Substitutions in a nanobody against an archaeal MPN domain-containing protein

The target, an MPN domain-containing protein from Archaea: MSRRKVWGIEREVLEMINQASRRTHPLEFVAAMRAEEGVIYELVLLPGSISSEGSATFPSFNLPIDLSIVGSVHSHPGPSNEPSEADLHLFSSYGSTHIITCVPYDMSSWRCYDRQGRPVELQVV

The starting binder, a nanobody of 115 residues: QLQLVESGGGLVQAGGSMRLSCAASRNVAFLTVGWHRQAPGKQRELVAKILLLETDYADSVKGRFTISRDNTKNTVYLQMNSLKVEDTAVYYCAALNEFSGVEYWGQGTQVTVSS

Computed backbone of the complex, before any changes:
């Protein structure tokens, strides 16, 4: 089966991202995202998903091969969802689809980025 | 739809141990999953909950009960040690999206502690 480009995200996934981000604030939360038919439908908790040192570590080099994992999500403890230099390095190294959320961790706080760090739009389904 | 199915209940003597399982149809690591119990004639009460890596317990069970999660099996456990007759209840697994307020509940499993 060909892998469809990610175009959408389930509302419940965004709600879970916001819940996790609020509960870990001011630590950064990070998780992998799983998609099917181009829709992100599940978050995957990984070792290191919560960082105590001001940046969450995405352990991409230790992940088992999983064709349904399409990218990452993480939170910023401040009000900006713009990617840092470290974020851009992660995006270029793993997956096609990346989400950053930020304070106040609500349904308008997130933004999606491609592998090059360019904003992309996802339909909330 | 998230579905939750409890198992592991039954009859046990006071002082004994029992492990309850809550099998989920999807990954629940990012929801607040809790064990609640309802004794005859009483209100349902939260016993223990887990979200991500954080756990919390009712005072009446601290040190005796342990909640845990196996993400590879989408299963949440309640290990109950040093059981007392007062622990007799129907135990329910529930998952809560605290952002939206949506709740998912299992049908419950009976735990009976005999003296």

The site includes a helical stretch of the target, running from acidic Glu12 and Glu15 past Met16 and Ala20 to basic Arg22 and Arg23. Strands and loops add Glu10, Phe29 and the segment from Tyr41 to Leu45. Numbering is sequential along each chain and follows no antibody scheme.

The structures are computed rather than measured, so every effect on binding is a prediction too. Each variant is made from, and compared with, the best design so far, called the reference.

It seems from the modelling that the Leu52Trp/Phe99Tyr variant binds less strongly than the starting reference. It enlarges side chains in the binding loops CDR2 and CDR3, but neither design is placed reliably on the target, so contacts cannot explain the loss.

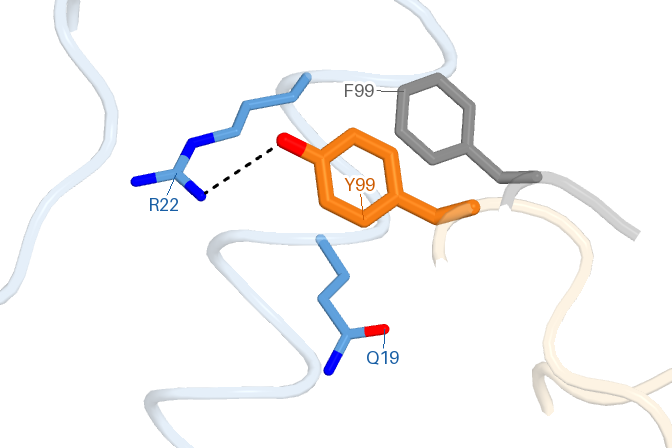
Phe99Tyr with target Gln19 and Arg22, the reference overlaid on the variant's pose, with the old side chain gray, the new one orange and target residues blue. Here and below, any dashes link polar atoms that lie close in one sampled model; the text goes by what most predictions agree on, which may be fewer bonds.

Engineered into the reference, Asn97Arg/Val102Lys loosens predicted binding. Both substitutions add positive charge to CDR3. The binding geometry stays uncertain, and this pair alone cannot separate their effects.

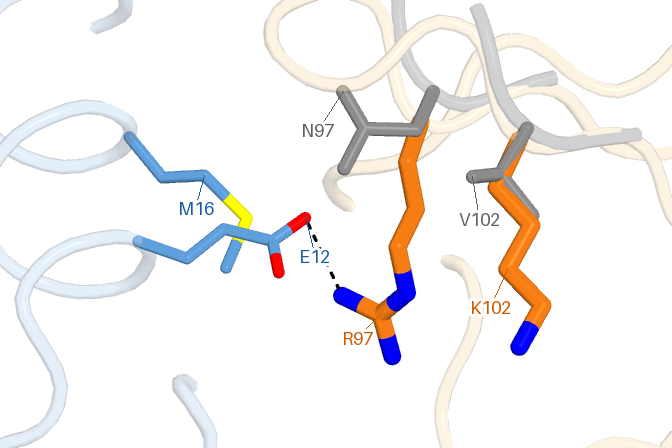
Asn97Arg/Val102Lys with target Glu12 and Met16, the reference overlaid on the variant's pose.

Leu51Glu/Phe99Leu seems to hurt modelled binding. It puts a charge in CDR2 and removes an aromatic ring from CDR3, with no dependable structure to show which matters.

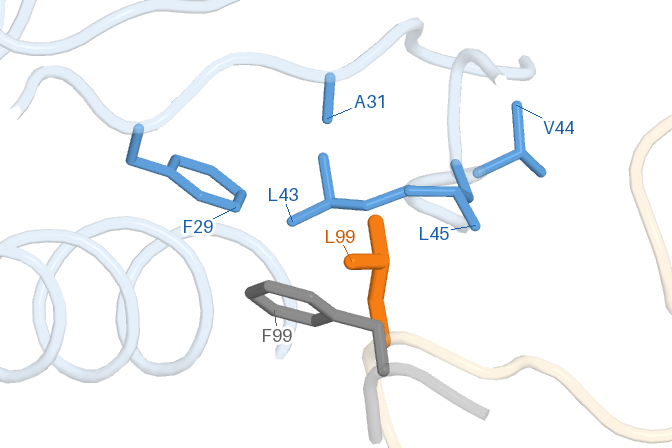
Phe99Leu with target Phe29, Ala31 and Leu43 to Leu45, the reference overlaid on the variant's pose.

The Leu31Ser variant is predicted to bind less strongly than the reference. Losing side-chain bulk in CDR1 may be the cost, though no trustworthy contacts support that inference.

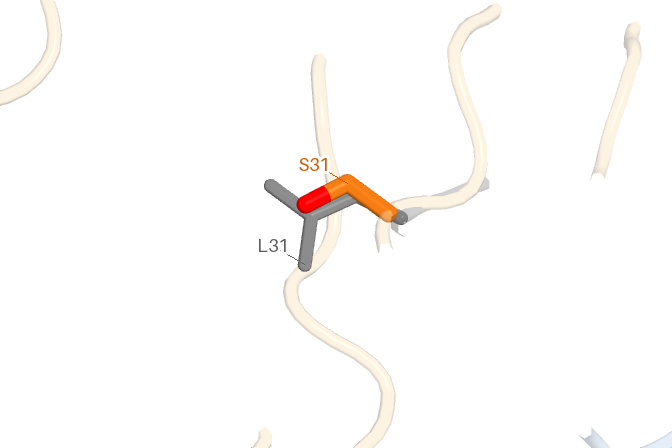
Leu31Ser, the reference overlaid on the variant's pose, with no target residue near enough to draw.

Introduced into the reference, Ser100Arg weakens computed binding. A small polar residue in CDR3 becomes long and cationic, but the complex remains too uncertain to supply a reason.

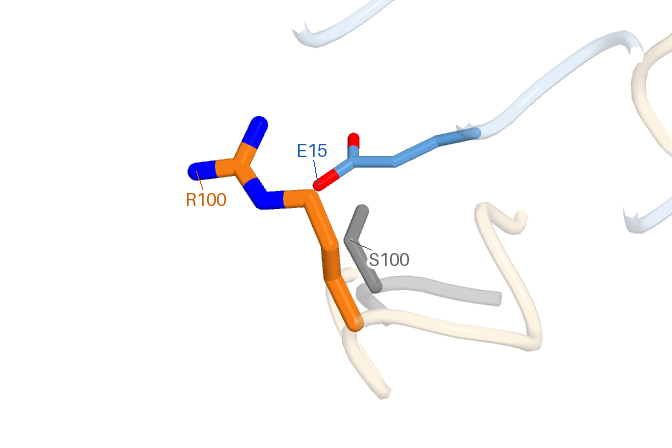
Ser100Arg with target Glu15.

Val102Lys seems to help predicted binding greatly, and this variant becomes the reference. The binder now takes a well-defined position, with Lys102 of CDR3 lying against target Glu15 and forming a salt bridge that valine cannot make. Since the same lysine fares poorly alongside Asn97Arg, that arginine is the likely liability in the earlier pair. Positive charge apparently has to be in a particular place.

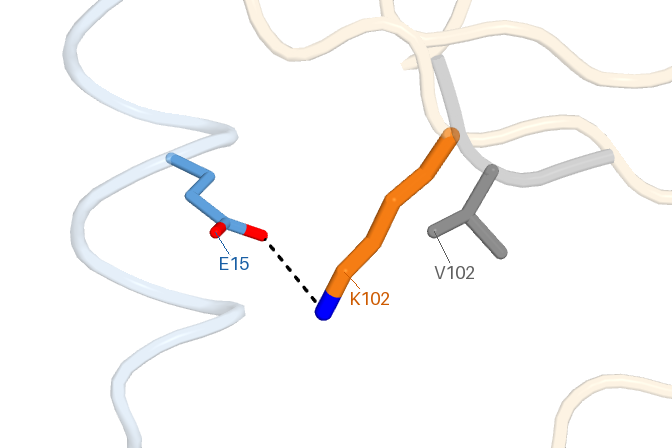
Val102Lys with target Glu15.

The Leu31Tyr/Phe99Tyr variant is expected to bind more strongly than the reference, and both substitutions are carried forward. Binder Tyr31 keeps the leucine's contact with target Met16 and also reaches Glu12 with a hydrogen bond, a plausible fit for a ring tipped with a hydroxyl. Binder residue 99 stays against target Arg22 but exchanges Gln19 and Arg23 for Glu15 and Asn18. Other CDR1 contacts shift too, and this comparison cannot credit either tyrosine alone.

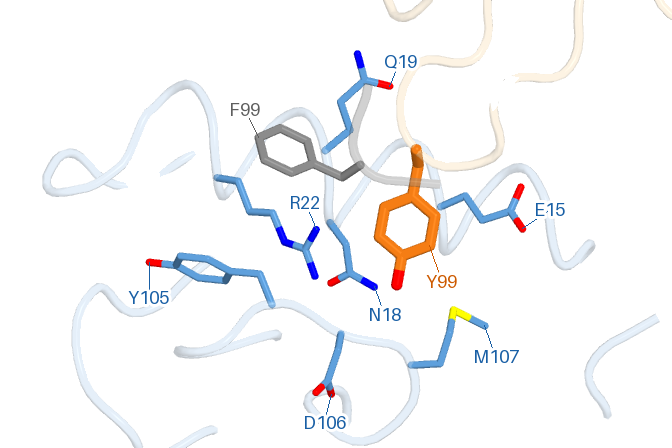
Phe99Tyr with target residues including Glu15, Asn18, Gln19 and Arg22.

Built into the reference, Asn27Glu/Tyr99His sharply loosens predicted binding. In the reference, binder Asn27 hydrogen-bonds with target Glu42 and Leu43, while Tyr99 rests on the helix. The variant has no reliable placement. Repulsion between the new glutamate and target Glu42 could contribute, as could the smaller ring at 99.

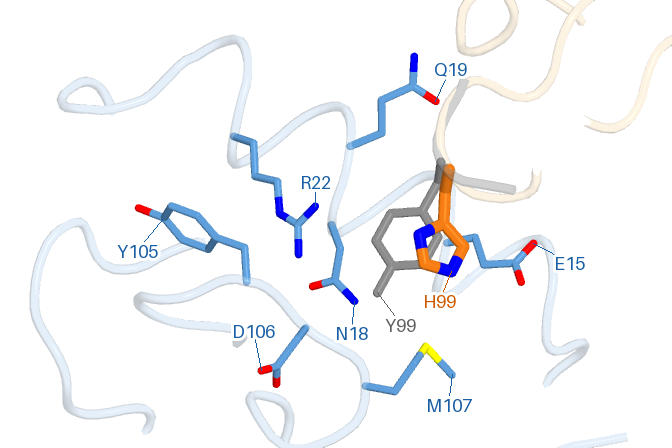
Tyr99His overlaid on the reference pose, with target residues including Glu15, Asn18 and Arg22.

Tyr104Phe seems to hurt modelled binding badly. Binder Tyr104 lies against target Glu12 and hydrogen-bonds to it, whereas phenylalanine only grazes it. Because the two side chains differ by just a hydroxyl, that bond is probably important, and new contacts elsewhere do not make up for it.

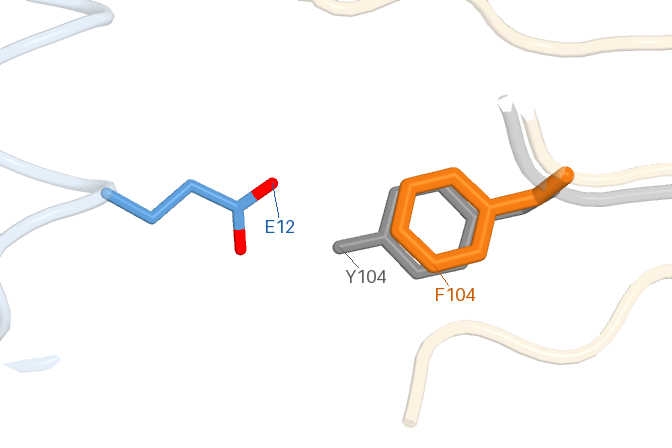
Tyr104Phe with target Glu12.

The Arg26Tyr/Phe30Arg variant is predicted to bind far less strongly than the reference. Binder Arg26 ordinarily forms a salt bridge with target Glu10, and Phe30 sits among target Met16, Ala20, Phe29, Leu43, Val44 and Leu45. The variant finds no convincing position. Removing the ion pair and bringing a charge to a hydrophobic pocket are both plausible causes.

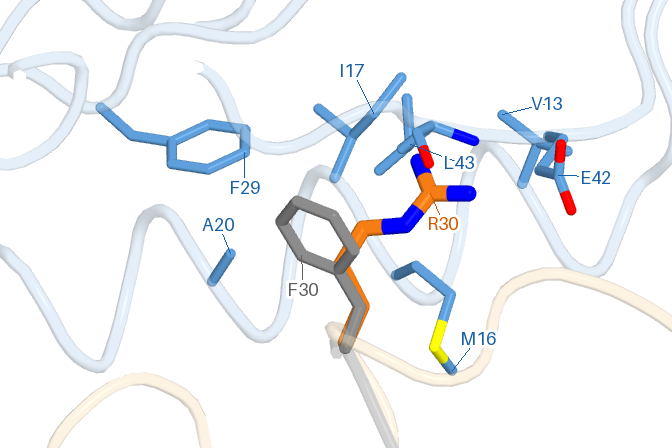
Phe30Arg overlaid on the reference pose, with target residues including Met16, Ala20, Phe29 and Leu43.

Engineered into the reference, Arg26Phe/Asn27Phe greatly weakens computed binding. The original residues engage target Glu10 and the strand from Tyr41 to Leu43, and without them the binder's placement is uncertain. Phenylalanine side chains offer neither charge nor ordinary hydrogen bonds, suggesting that this edge of the site prefers polar partners.

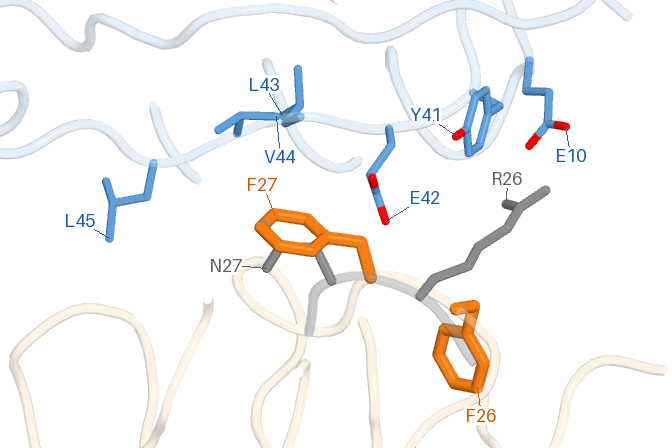
Arg26Phe/Asn27Phe overlaid on the reference pose, with target Glu10 and Tyr41 to Leu45.

Ala29Gly seems to hurt predicted binding. The methyl group of binder Ala29 touches target Leu45, while glycine makes no lasting contact. Binder residues 98 and 99 gain backbone hydrogen bonds to target Gln19, but the lost packing, perhaps with a more flexible CDR1, appears to outweigh them.

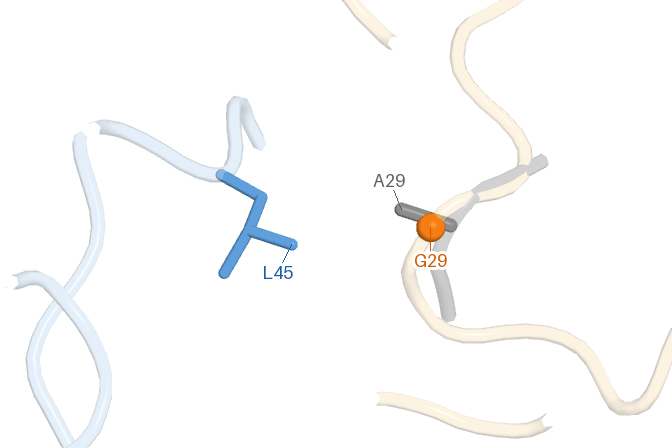
Ala29Gly with target Leu45.

In the models, the Ala29Asp/Leu52Lys variant binds much less strongly than the reference. Binder Ala29 and Leu52 make nonpolar contacts with target Leu45 and Ile50 respectively, and the variant cannot be placed with confidence. Charged groups are costly to strip of water against such surfaces, so either substitution could be responsible.

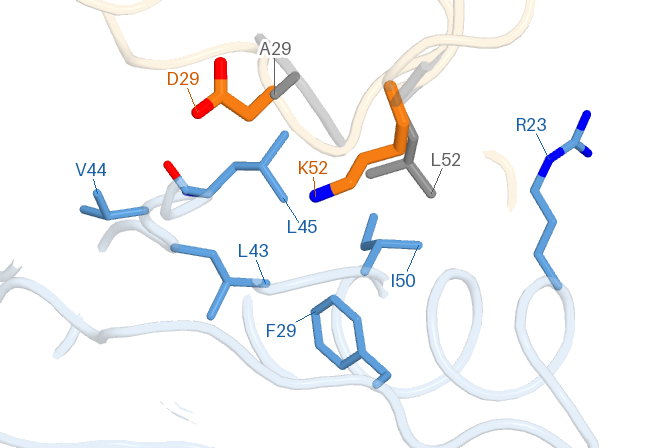
Ala29Asp/Leu52Lys overlaid on the reference pose, with target residues including Arg23, Leu45 and Ile50.

Placed in the reference, Phe30Tyr loosens predicted binding. The ring stays in the same pocket but loses contact with target Val44. The added hydroxyl makes no hydrogen bond to the target, so burying it probably carries a cost with no return.

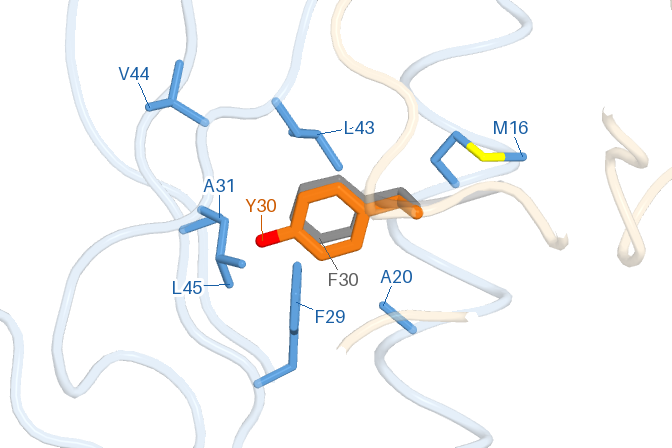
Phe30Tyr with target Met16, Ala20, Phe29, Ala31 and Leu43 to Leu45.

Leu51Tyr seems to help modelled binding and is kept in the new reference. Like the leucine, binder Tyr51 in CDR2 rests against target Arg23, but it also hydrogen-bonds to the backbone of target Ala20. The likely advantage is that this hydroxyl finds a partner while the ring preserves the packing.

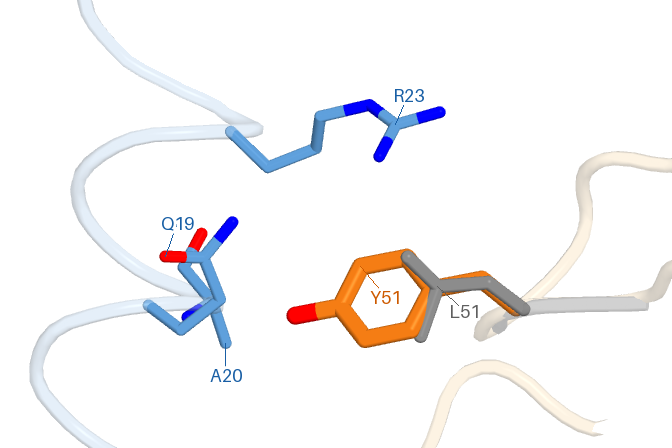
Leu51Tyr with target Gln19, Ala20 and Arg23.

The Phe30Trp variant is expected to bind far less strongly than the reference. Tryptophan gains a hydrogen bond to the backbone of target Leu43 but loses touch with Val44. Elsewhere, binder Tyr51 loses its bond to target Ala20, and binder Asn27 changes how it bonds to target Glu42. The larger ring may push the interface out of register, costing more than the new bond provides.

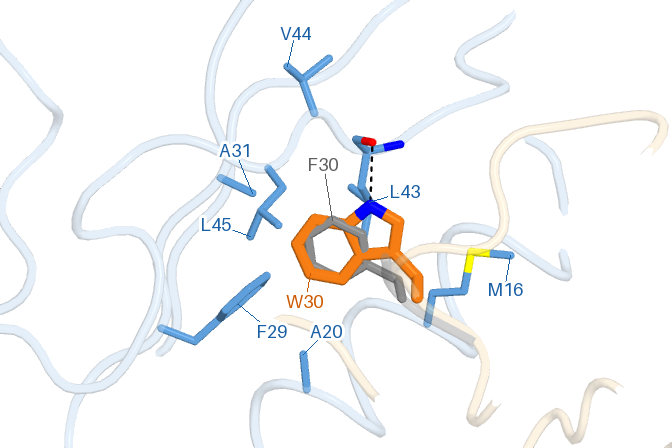
Phe30Trp with target Met16, Ala20, Phe29, Ala31 and Leu43 to Leu45.

Introduced into the reference, Phe30Met/Ser100Asp sharply weakens predicted binding. Methionine misses target Ala20 and Val44, which phenylalanine reaches. Binder Ser100 only brushes target Glu15, whereas aspartate brings a negative charge close to target Glu12. The bonds from binder Arg26 to target Glu10 and from binder Tyr31 to target Glu12 also disappear. Poorer pocket filling and repulsion may both contribute.

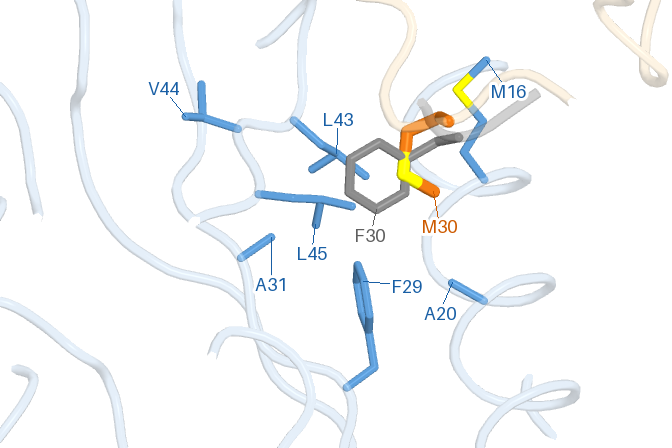
Phe30Met with target Met16, Ala20, Phe29, Ala31 and Leu43 to Leu45.

Ala29Gly/Tyr99Phe seems to hurt computed binding severely. Glycine again gives up target Leu45, while binder Phe99 keeps the tyrosine's partners and adds packing and a backbone hydrogen bond with target Gln19. Glycine is the likelier cause, being unfavorable alone, though the contacts do not explain why this loss is so large.

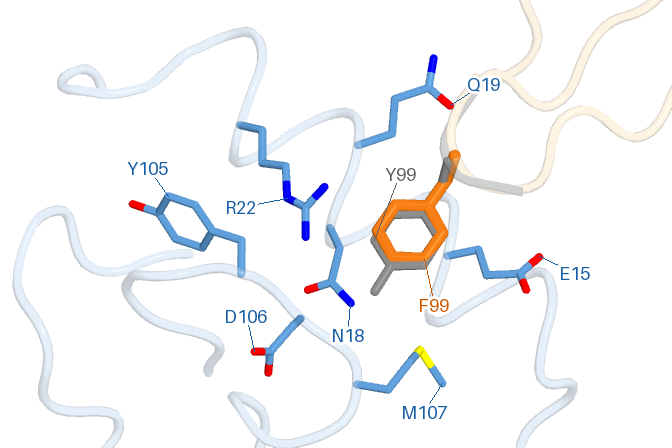
Tyr99Phe from the paired variant, with target residues including Glu15, Asn18, Gln19, Arg22 and Met107.

The Tyr99Phe variant is predicted to bind about as strongly as the reference, which stays unchanged. Either ring lies against target Glu15, Asn18, Arg22 and Met107, and phenylalanine also touches Gln19. The hydroxyl at 99 therefore looks dispensable. This points to Ala29Gly as the source of the preceding loss and suggests, indirectly, that Leu31Tyr supplies the gain in Leu31Tyr/Phe99Tyr.

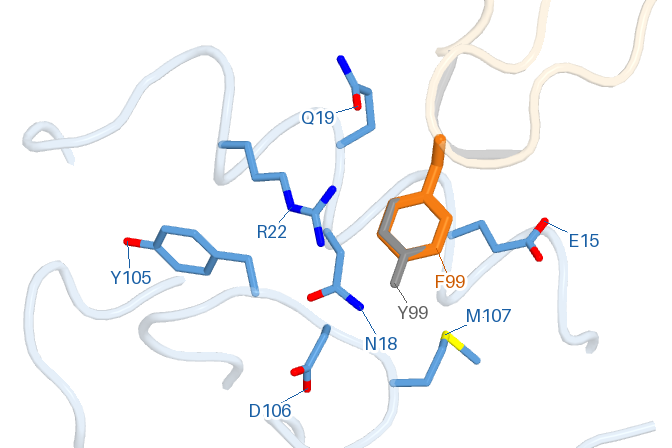
Tyr99Phe with target residues including Glu15, Asn18, Gln19, Arg22 and Met107.

The best design of the series carries Leu31Tyr/Leu51Tyr/Phe99Tyr/Val102Lys. It has a confidently modelled interface and is predicted to bind far better than the starting nanobody.

Its sequence: QLQLVESGGGLVQAGGSMRLSCAASRNVAFYTVGWHRQAPGKQRELVAKIYLLETDYADSVKGRFTISRDNTKNTVYLQMNSLKVEDTAVYYCAALNEYSGKEYWGQGTQVTVSS

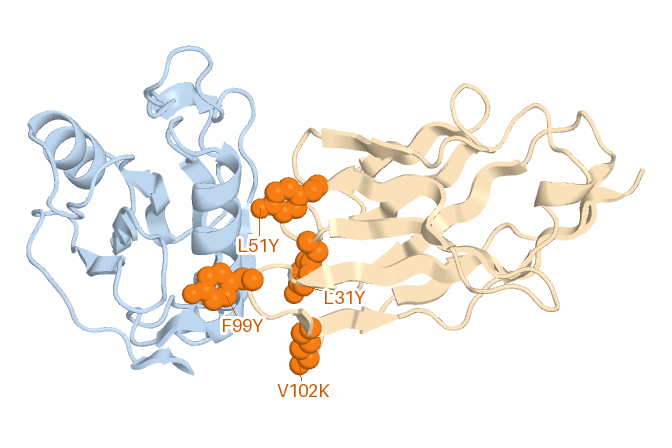
The whole final complex, with the target pale blue, the binder pale orange and side chains that differ from the start as orange spheres.

The predictions favor a binder that anchors CDR1 on the target's hydrophobic patch. Phenylalanine at binder position 30 suits the pocket around target Met16, Phe29 and Leu43 better than tyrosine or tryptophan, and alanine at 29 supplies a small but useful contact with target Leu45. Beside them, binder Arg26 pairs with target Glu10, and binder Asn27 holds the strand at target Glu42.

Along the helix, they favor tyrosines whose hydroxyls have partners: binder Tyr31 and Tyr104 at target Glu12, and binder Tyr51 at the backbone of target Ala20. Binder Asn97 hydrogen-bonds to target Glu12 and Glu15, binder Glu54 pairs with target Arg23, and position 99 accepts either phenylalanine or tyrosine. Lysine at 102 brings a large predicted gain, although its salt bridge to target Glu15 is not among the final model's contacts.

The predictions disfavor glycine at binder position 29, serine at 31, arginine at 97 or 100, and loss of the hydroxyl at 104. With less certainty, because the evidence comes from paired substitutions, they also argue against charges facing the hydrophobic patch, aromatic replacements at 26 and 27, and acidic side chains beside the target's glutamates.